Mutating a nanobody against a BNR/Asp-box repeat protein

The target is a BNR/Asp-box repeat protein from Bacteroidales, possibly one domain of it.

Target sequence: MPQLVTCGSEFLRINAQKNSIEYSSNGGRTWHNRFCMSSVGTFRDLLVMGADLFAATSKGLYWSRNGGATWVTRYNNSAVGEFQTLATDGAVLLAGTSKGLFASRNQGMTWERRR

Starting nanobody: QVQLVESGGGLVQAGDSLRLSCAASGRTSSIYYMAWFRQAPGKEREFVAAIIWRGDSTYYADSVRGRFTISKDNAKNTVNLRMNSLKSEDTAIYYCAATTFYSLSLRPLELFMDYWGQGTQVTVSS

This is the structural model for those sequences.
């Protein structure tokens, strides 16, 4: 099964060839474009954490409150390195970066090294 | 606190099968993924297989897909790796690992693993 996140009643995925966010309302049977602008950089990972949707991109950590239709910079300080992968346990947001593993307890606004 | 103990390693011939087990103890209710990693001499540790603890979803590295099967026994808090059609390149120390964090990017799962077993040696002779 391809990499998917569940966001509300939809599945979301990254289309790496188009560098776009796609959504499906029918369990992954058909997919439609939701976001395909280069303004956020190259998408690397998606993560749903409660009502929040996060993206790791080549330009930092981005946040969406509307299923990926619009994106706002949440963190782009180079101190933690380039964001590559995301994980969560429902309370803590983890990021695998070029400089290691970092954790945020406030939904990506500040980060501390975890290892 | 979660503790993991692997068992079942050994010396086998190419083409043989072997079954590894990983017993979990402690605060196991919060585990999301359990996984097997392996490390051959002189190489970096690599992902082998993973299973979602509260579901049936499994994931495999391309190099073992079709030959290895990961499974779980919730009653015994164990995860098993059945390894069929073993090759010399499967020789490695095999590690059981667990995390309470979920991510869709399975290949970097090692980075998110908080709990590790001591490892069990698998040696496949030709």
């Amino acid at each position: 099964m391809p990499q998917l996140v569940t966001c509300g009643s939809e599945f979301l995925r990254i289309n790496a060839q188009k560098n776009s966010i796609e959504y499906s309302s029918n369990g992954g049977r058909t997919w439609h474009n939701r976001f395909c602008m280069s303004s956020v950089g190259t998408f690397r990972d998606l993560l749903v954490m409660g009502a929040d949707l996060f993206a790791a991109t080549s330009k930092g950590l981005y946040w969406s409150r509307n299923g990926g239709a619009t994106w706002v910079t949440r963190y782009n300080n180079s101190a933690v390195g380039e964001f590559q992968t995301l994980a969560t346990d429902g309370a803590v947001l983890l990021a695998g970066t070029s400089k290691g593993l970092f954790a945020s307890r406030n939904q990506g606004m500040t980060w501390e090294r975890r290892r | 606190q979660v503790q993991l103990v692997e068992s079942g390693g050994g010396l086998v011939q190419a083409g043989d099968s072997l079954r590894l087990s990983c017993a979990a103890s402690g605060r196991t209710s919060s585990i999301y993924y359990m996984a097997w990693f392996r490390q051959a001499p002189g190489k970096e540790r690599e992902f082998v297989a993973a299973i979602i603890w509260r579901g049936d979803s499994t994931y495999y590295a391309d190099s073992v897909r079709g030959r290895f099967t990961i499974s779980k026994d919730n009653a015994k808090n164990t995860v098993n790796l059945r390894m069929n059609s073993l090759k010399s390149e499967d020789t490695a120390i095999y590690y059981c690992a667990a995390t309470t964090f979920y991510s869709l990017s399975l290949r970097p799962l090692e980075l998110f693993m908080d709990y590790w077993g001591q490892g069990t040696q698998v040696t496949v002779s030709s």

Every structure and binding outcome here is a computed prediction, and nothing has been measured.

Round 1 tries L111I/F112M in the nanobody's CDR3 (numbering is sequential), and predicted binding is reduced against the starting design, our initial reference. F112 packs against target T85, L86, A87, L94 and L101, while methionine keeps only A87. I111 still touches target L101 and hydrogen-bonds to target R115 through its backbone. Losing the broad aromatic ring on this largely hydrophobic strand surface is the likelier cause.

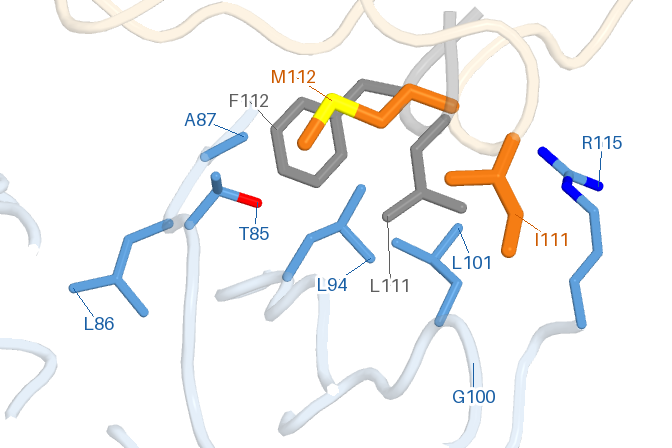
L111I/F112M near target A87, L94 and L101, with old side chains gray, new ones orange and target residues blue. In every panel, a dashed line is a polar contact in that particular model; a bond that most other predictions lack is treated as absent in the text.

Round 2, L104M/M113E, is predicted to destabilize the complex severely. In the reference, L104 rests on target L4 and V5, and the backbone of M113 bonds to target R115. The mutant cannot be placed reliably, so there are no new contacts to explain the result.

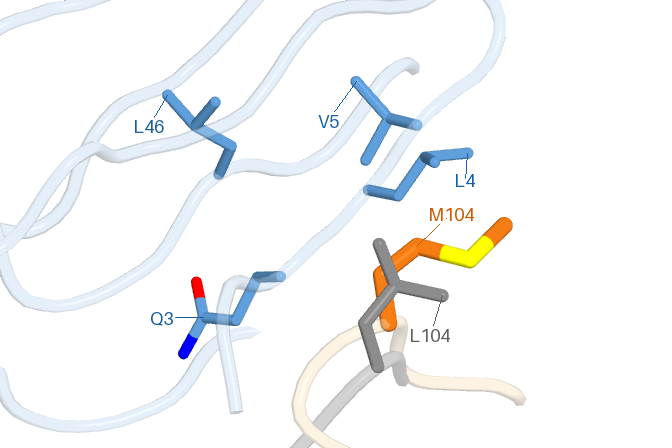
L104M beside target Q3, L4, V5 and L46.

With S103N/S105Q in round 3, predicted binding is essentially unchanged. Asparagine keeps the serine's hydrogen bond to the target L86 backbone and adds bonds to target D45 and the L46 backbone. Q105 also reaches D45. Packing on target A87, L4 and T85 shifts or disappears, and the extra polar contacts bring no net gain, perhaps because they replace bonds to water.

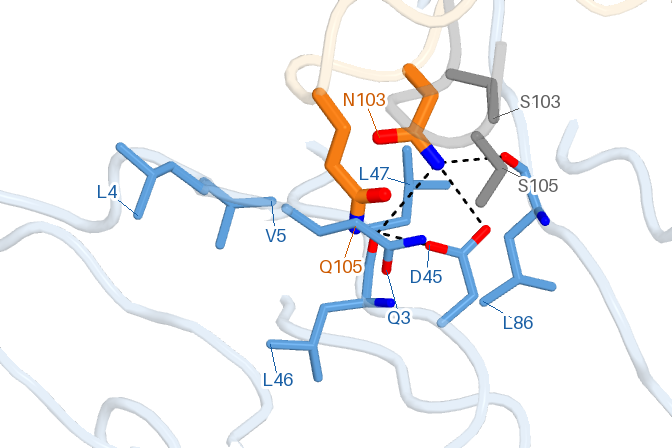
S103N/S105Q with target D45, L46, L47 and L86.

Round 4 brings S103V/D114N, which is expected to hurt badly. Valine lacks the hydroxyl that serine can offer the target L86 backbone, and asparagine lacks the charge behind D114's salt bridges to target R114 and R115. No dependable binding mode emerges, and this pair alone cannot tell us which change matters.

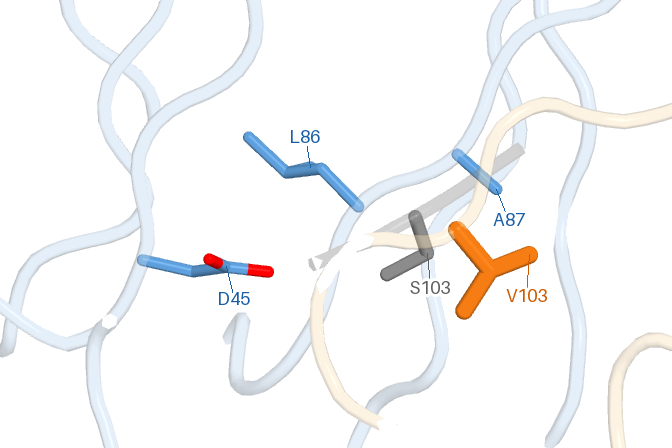
S103V next to target D45, L86 and A87.

F101Y/S103D, in round 5, is a far poorer predicted binder. Nanobody F101 lies against target A87, T88, D89, V92, L94 and R114. A tyrosine hydroxyl may fit poorly there, and an aspartate at 103 may be repelled by target D45. Both are guesses, since the mutant's position is uncertain.

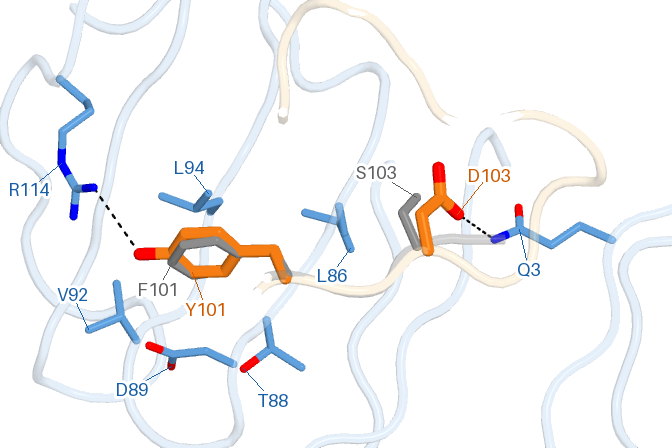
F101Y/S103D with target L86, T88, D89, V92, L94 and R114.

Round 6 tests Y102L alone, and predicted binding stays about level. Leucine gives up the tyrosine's packing on target L47 and T88 and its bond to the V48 backbone, but keeps the backbone-to-backbone hydrogen bond with T88. That suggests the main chain matters more than the ring here.

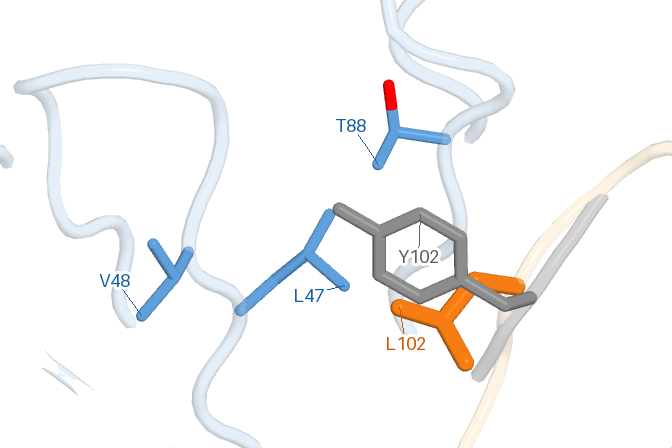
Y102L beside target L47, V48 and T88.

In round 7, Y102R/F112M is expected to reduce affinity. Arginine keeps just the backbone bond to target T88, as leucine did, while M112 again touches only target A87. Since Y102L tolerates the same loss of contacts, suspicion falls on F112M, though the new charge could contribute.

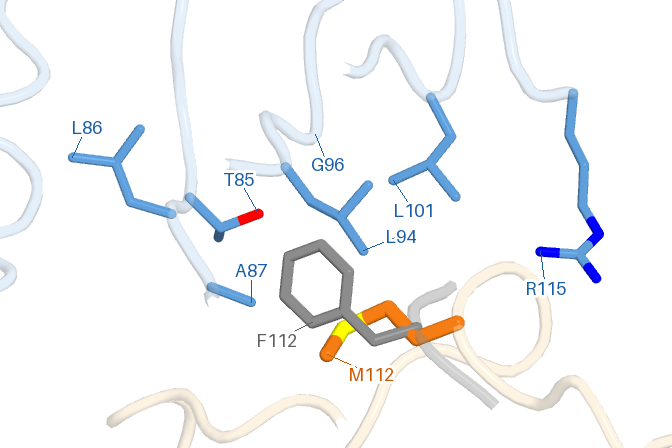
F112M facing target T85, L86, A87, L94 and L101.

Round 8, L111F/M113Y, is predicted to destabilize the complex. F111 keeps target L101 and the backbone bond to R115 but loses G96, while Y113 merely grazes R115 where M113 made a backbone bond. Nanobody F112 also loses target T85 and L101, so the bulkier neighbours may be pushing it out of place.

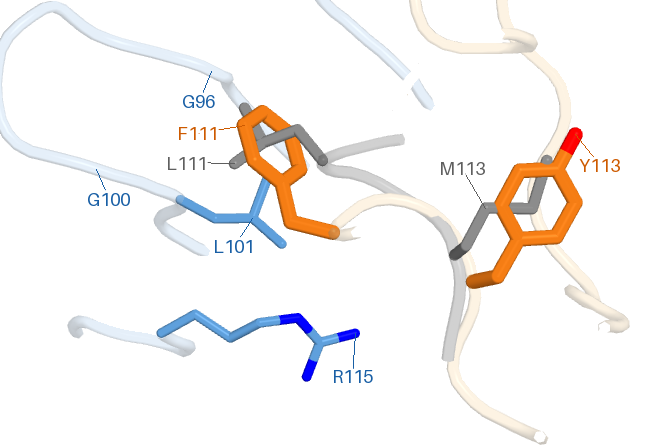
L111F/M113Y near target G96, G100, L101 and R115.

Round 9 introduces L106M/P108R, and predicted binding is improved. Position 106 makes no persistent target contact with either residue. Where proline only packed on target T85, the long arginine also lies against G96 and hydrogen-bonds to Q84 and the T97 backbone. Nanobody R107 gains a bond to the Q84 backbone too. The contacts point to P108R, though it is not tested alone. Both mutations enter the reference.

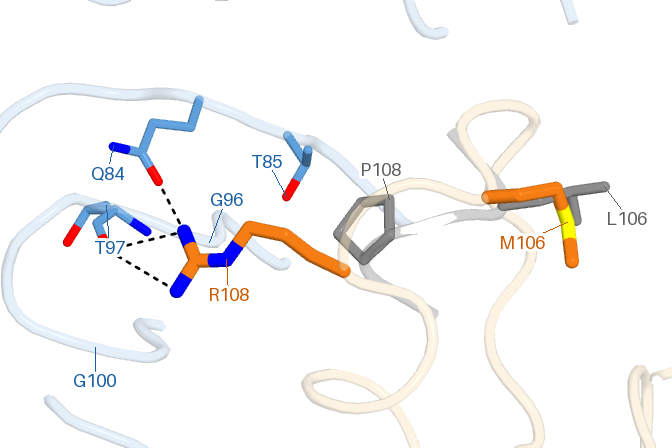
L106M/P108R with target Q84, T85, G96 and T97.

Y102R/D114A, in round 10, is expected to hurt. R102 retains the backbone bond to target T88, packs on it and reaches the V48 backbone, so it looks accommodated. Alanine loses the salt bridges to target R114 and R115, and nanobody F101 loses its packing on that R114. The missing acid is the more plausible cause.

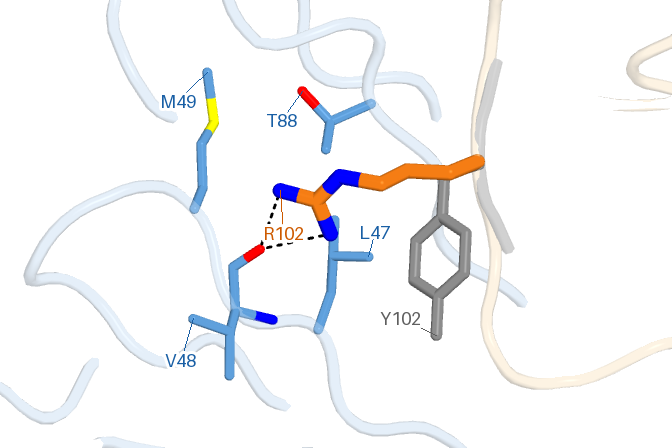
Y102R beside target L47, V48, M49 and T88.

For round 11, F101L/S105D, expected affinity falls sharply. Leucine still touches target T88, D89 and L94 but no longer reaches A87, V92 or R114, suggesting it underfills the ring's site. Position 105 only brushes the target before and after, although an acid near target D45 may add a penalty.

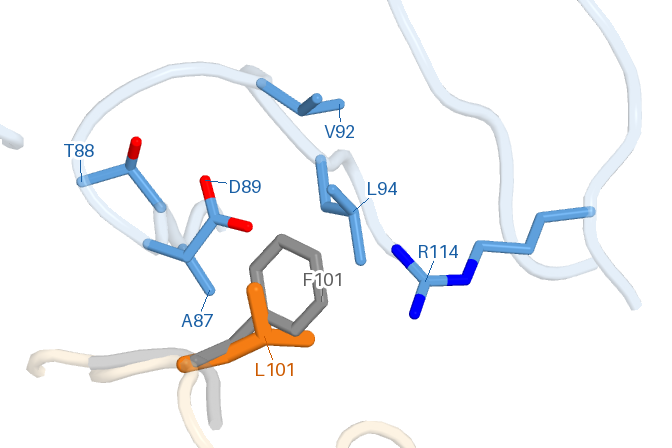
F101L among target A87, T88, D89, V92, L94 and R114.

Round 12 makes L104G/R107D, a better predicted binder. Glycine abandons the leucine's packing on target L4 and V5, and aspartate loses the arginine's bond to the target Q84 backbone. The contacts do not explain the gain. Glycine may let the loop relax, or the acid may offset neighbouring R108. The reference takes both mutations.

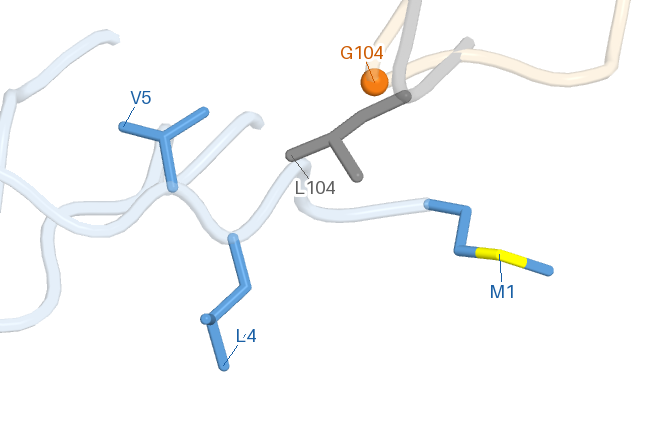
L104G near target M1, L4 and V5.

Round 13, F101M/S103Y, is expected to reduce affinity drastically and yields no trustworthy complex. Flexible methionine replaces the ring lying on target V92 and L94, while a large tyrosine replaces the small serine against target L86 and A87. Poor filling and crowding are both possible.

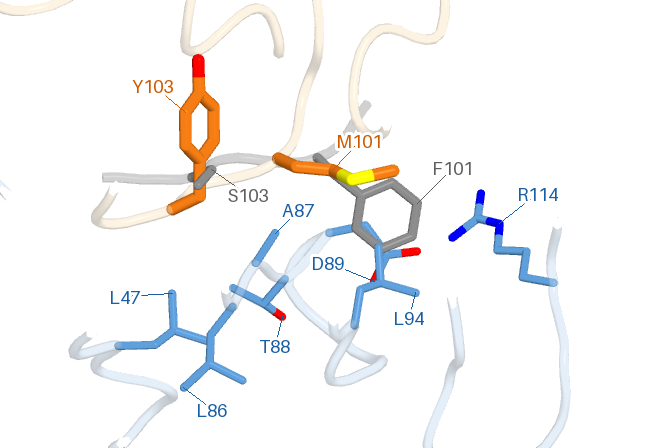
F101M/S103Y with target L47, L86, A87, T88, L94 and R114.

In round 14, F101H/R108L is predicted to destabilize the complex greatly, again without a reliable placement. Histidine puts a smaller, polar ring on the hydrophobic patch around target L94, and leucine cannot reproduce R108's hydrogen bond to target Q84. Either could be responsible.

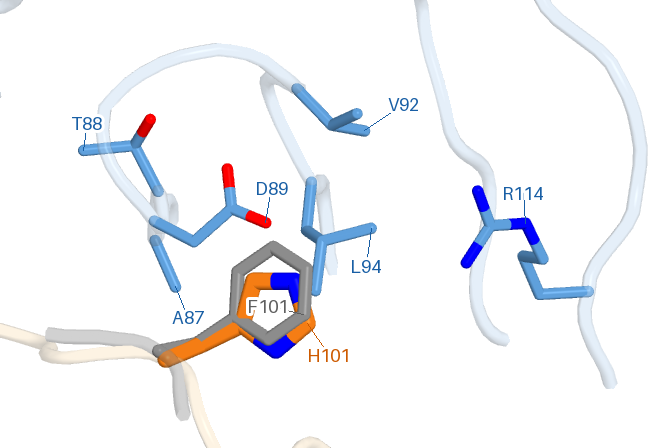
F101H among target A87, T88, D89, V92, L94 and R114.

Round 15 tries S103I, leaving predicted binding about the same. Isoleucine loses the serine's bond to the target L86 backbone but still packs on A87, and its own backbone bonds to target Q3. Nanobody G104 now pairs with the L86 backbone, apparently making up for the loss.

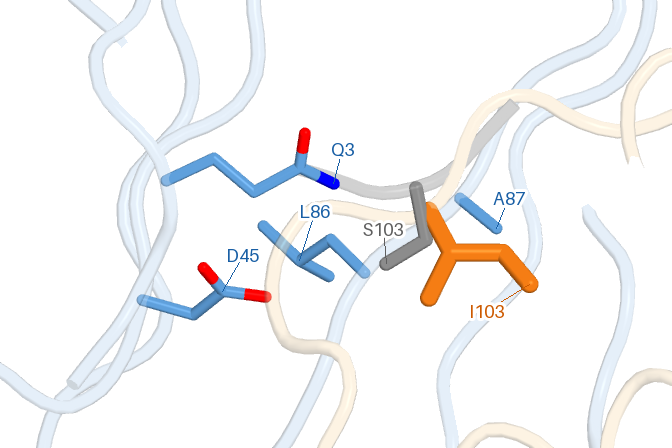
S103I with target Q3, D45, L86 and A87.

S103V alone, in round 16, is expected to enhance affinity. Valine makes the same contacts as isoleucine, but G104 now forms backbone bonds with both target Q3 and L86, and Y33 in CDR1 also bonds to Q3. The smaller branched side chain may let the loop sit closer. S103V joins the reference. Its poor showing in round 4 could reflect D114N or the earlier loop, which lacked G104.

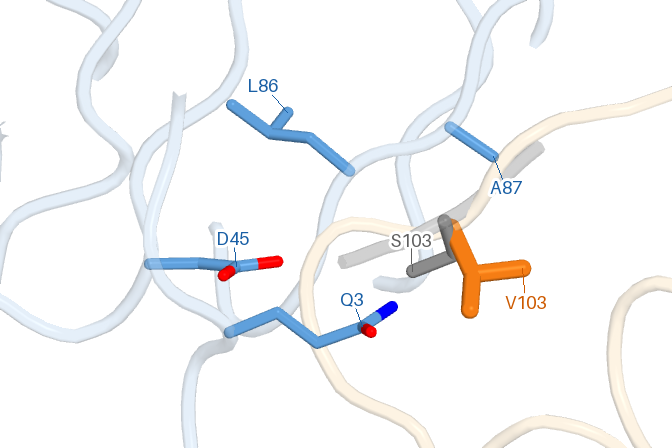
S103V with target Q3, D45, L86 and A87.

Round 17 tests M106W/R108L, and predicted binding is greatly reduced. M106 by now packs on target Q3, and tryptophan keeps that contact while adding a hydrogen bond. L108 keeps target T85 but loses the bond to Q84. That loss is the visible suspect, consistent with round 14, although the tryptophan's bulk cannot be ruled out.

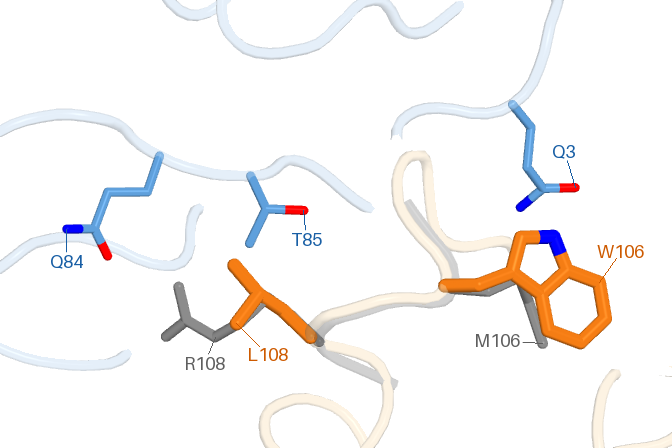
M106W/R108L near target Q3, Q84 and T85.

Round 18, D107P, gives a much poorer predicted binder. In the current reference, D107 hydrogen-bonds to the backbone of target M1. Proline loses this, and the bonds from nanobody Y33, V103 and G104 to target Q3 vanish too. Its constrained backbone probably reshapes the loop, spreading the damage beyond one position.

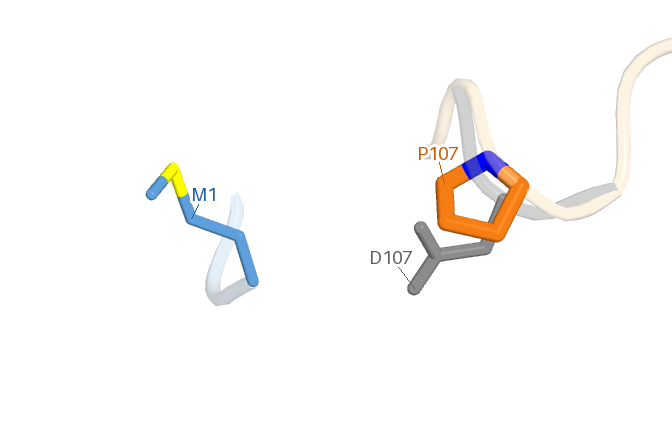
D107P beside target M1.

The best design is the round 16 reference, carrying S103V/L104G/L106M/R107D/P108R. It is a far better predicted binder than the start, with a confidently modelled interface.

Final nanobody: QVQLVESGGGLVQAGDSLRLSCAASGRTSSIYYMAWFRQAPGKEREFVAAIIWRGDSTYYADSVRGRFTISKDNAKNTVNLRMNSLKSEDTAIYYCAATTFYVGSMDRLELFMDYWGQGTQVTVSS

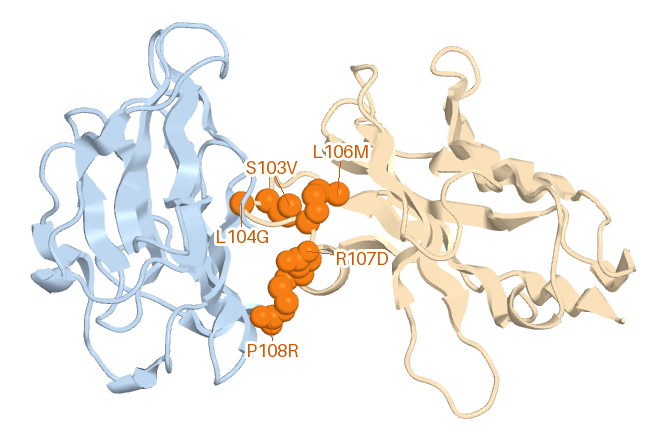
The final complex, with the target pale blue, the nanobody pale orange and side chains that differ from the start as orange spheres.

For this target, the predictions favor a CDR3 that lays phenylalanines at 101 and 112 on the strand surface around target A87 and L94, with L111 against target L101. They favor an acid at 114 facing target R114 and R115, and an arginine at 108 reaching target Q84. These preferences come from paired mutations, so they rest partly on the contacts.

The best-supported side chain at 103 is a small branched valine, next to a glycine at 104 whose backbone pairs with target Q3 and L86. Nanobody Y33, M106 and D107 help hold the target's N-terminal loop, and S105 bonds to target D45. Position 102 tolerates leucine with its backbone bond to target T88 intact. The predictions argue against replacing either phenylalanine, neutralizing D114, putting leucine at 108, crowding 111 and 113 with aromatics, or placing proline at 107.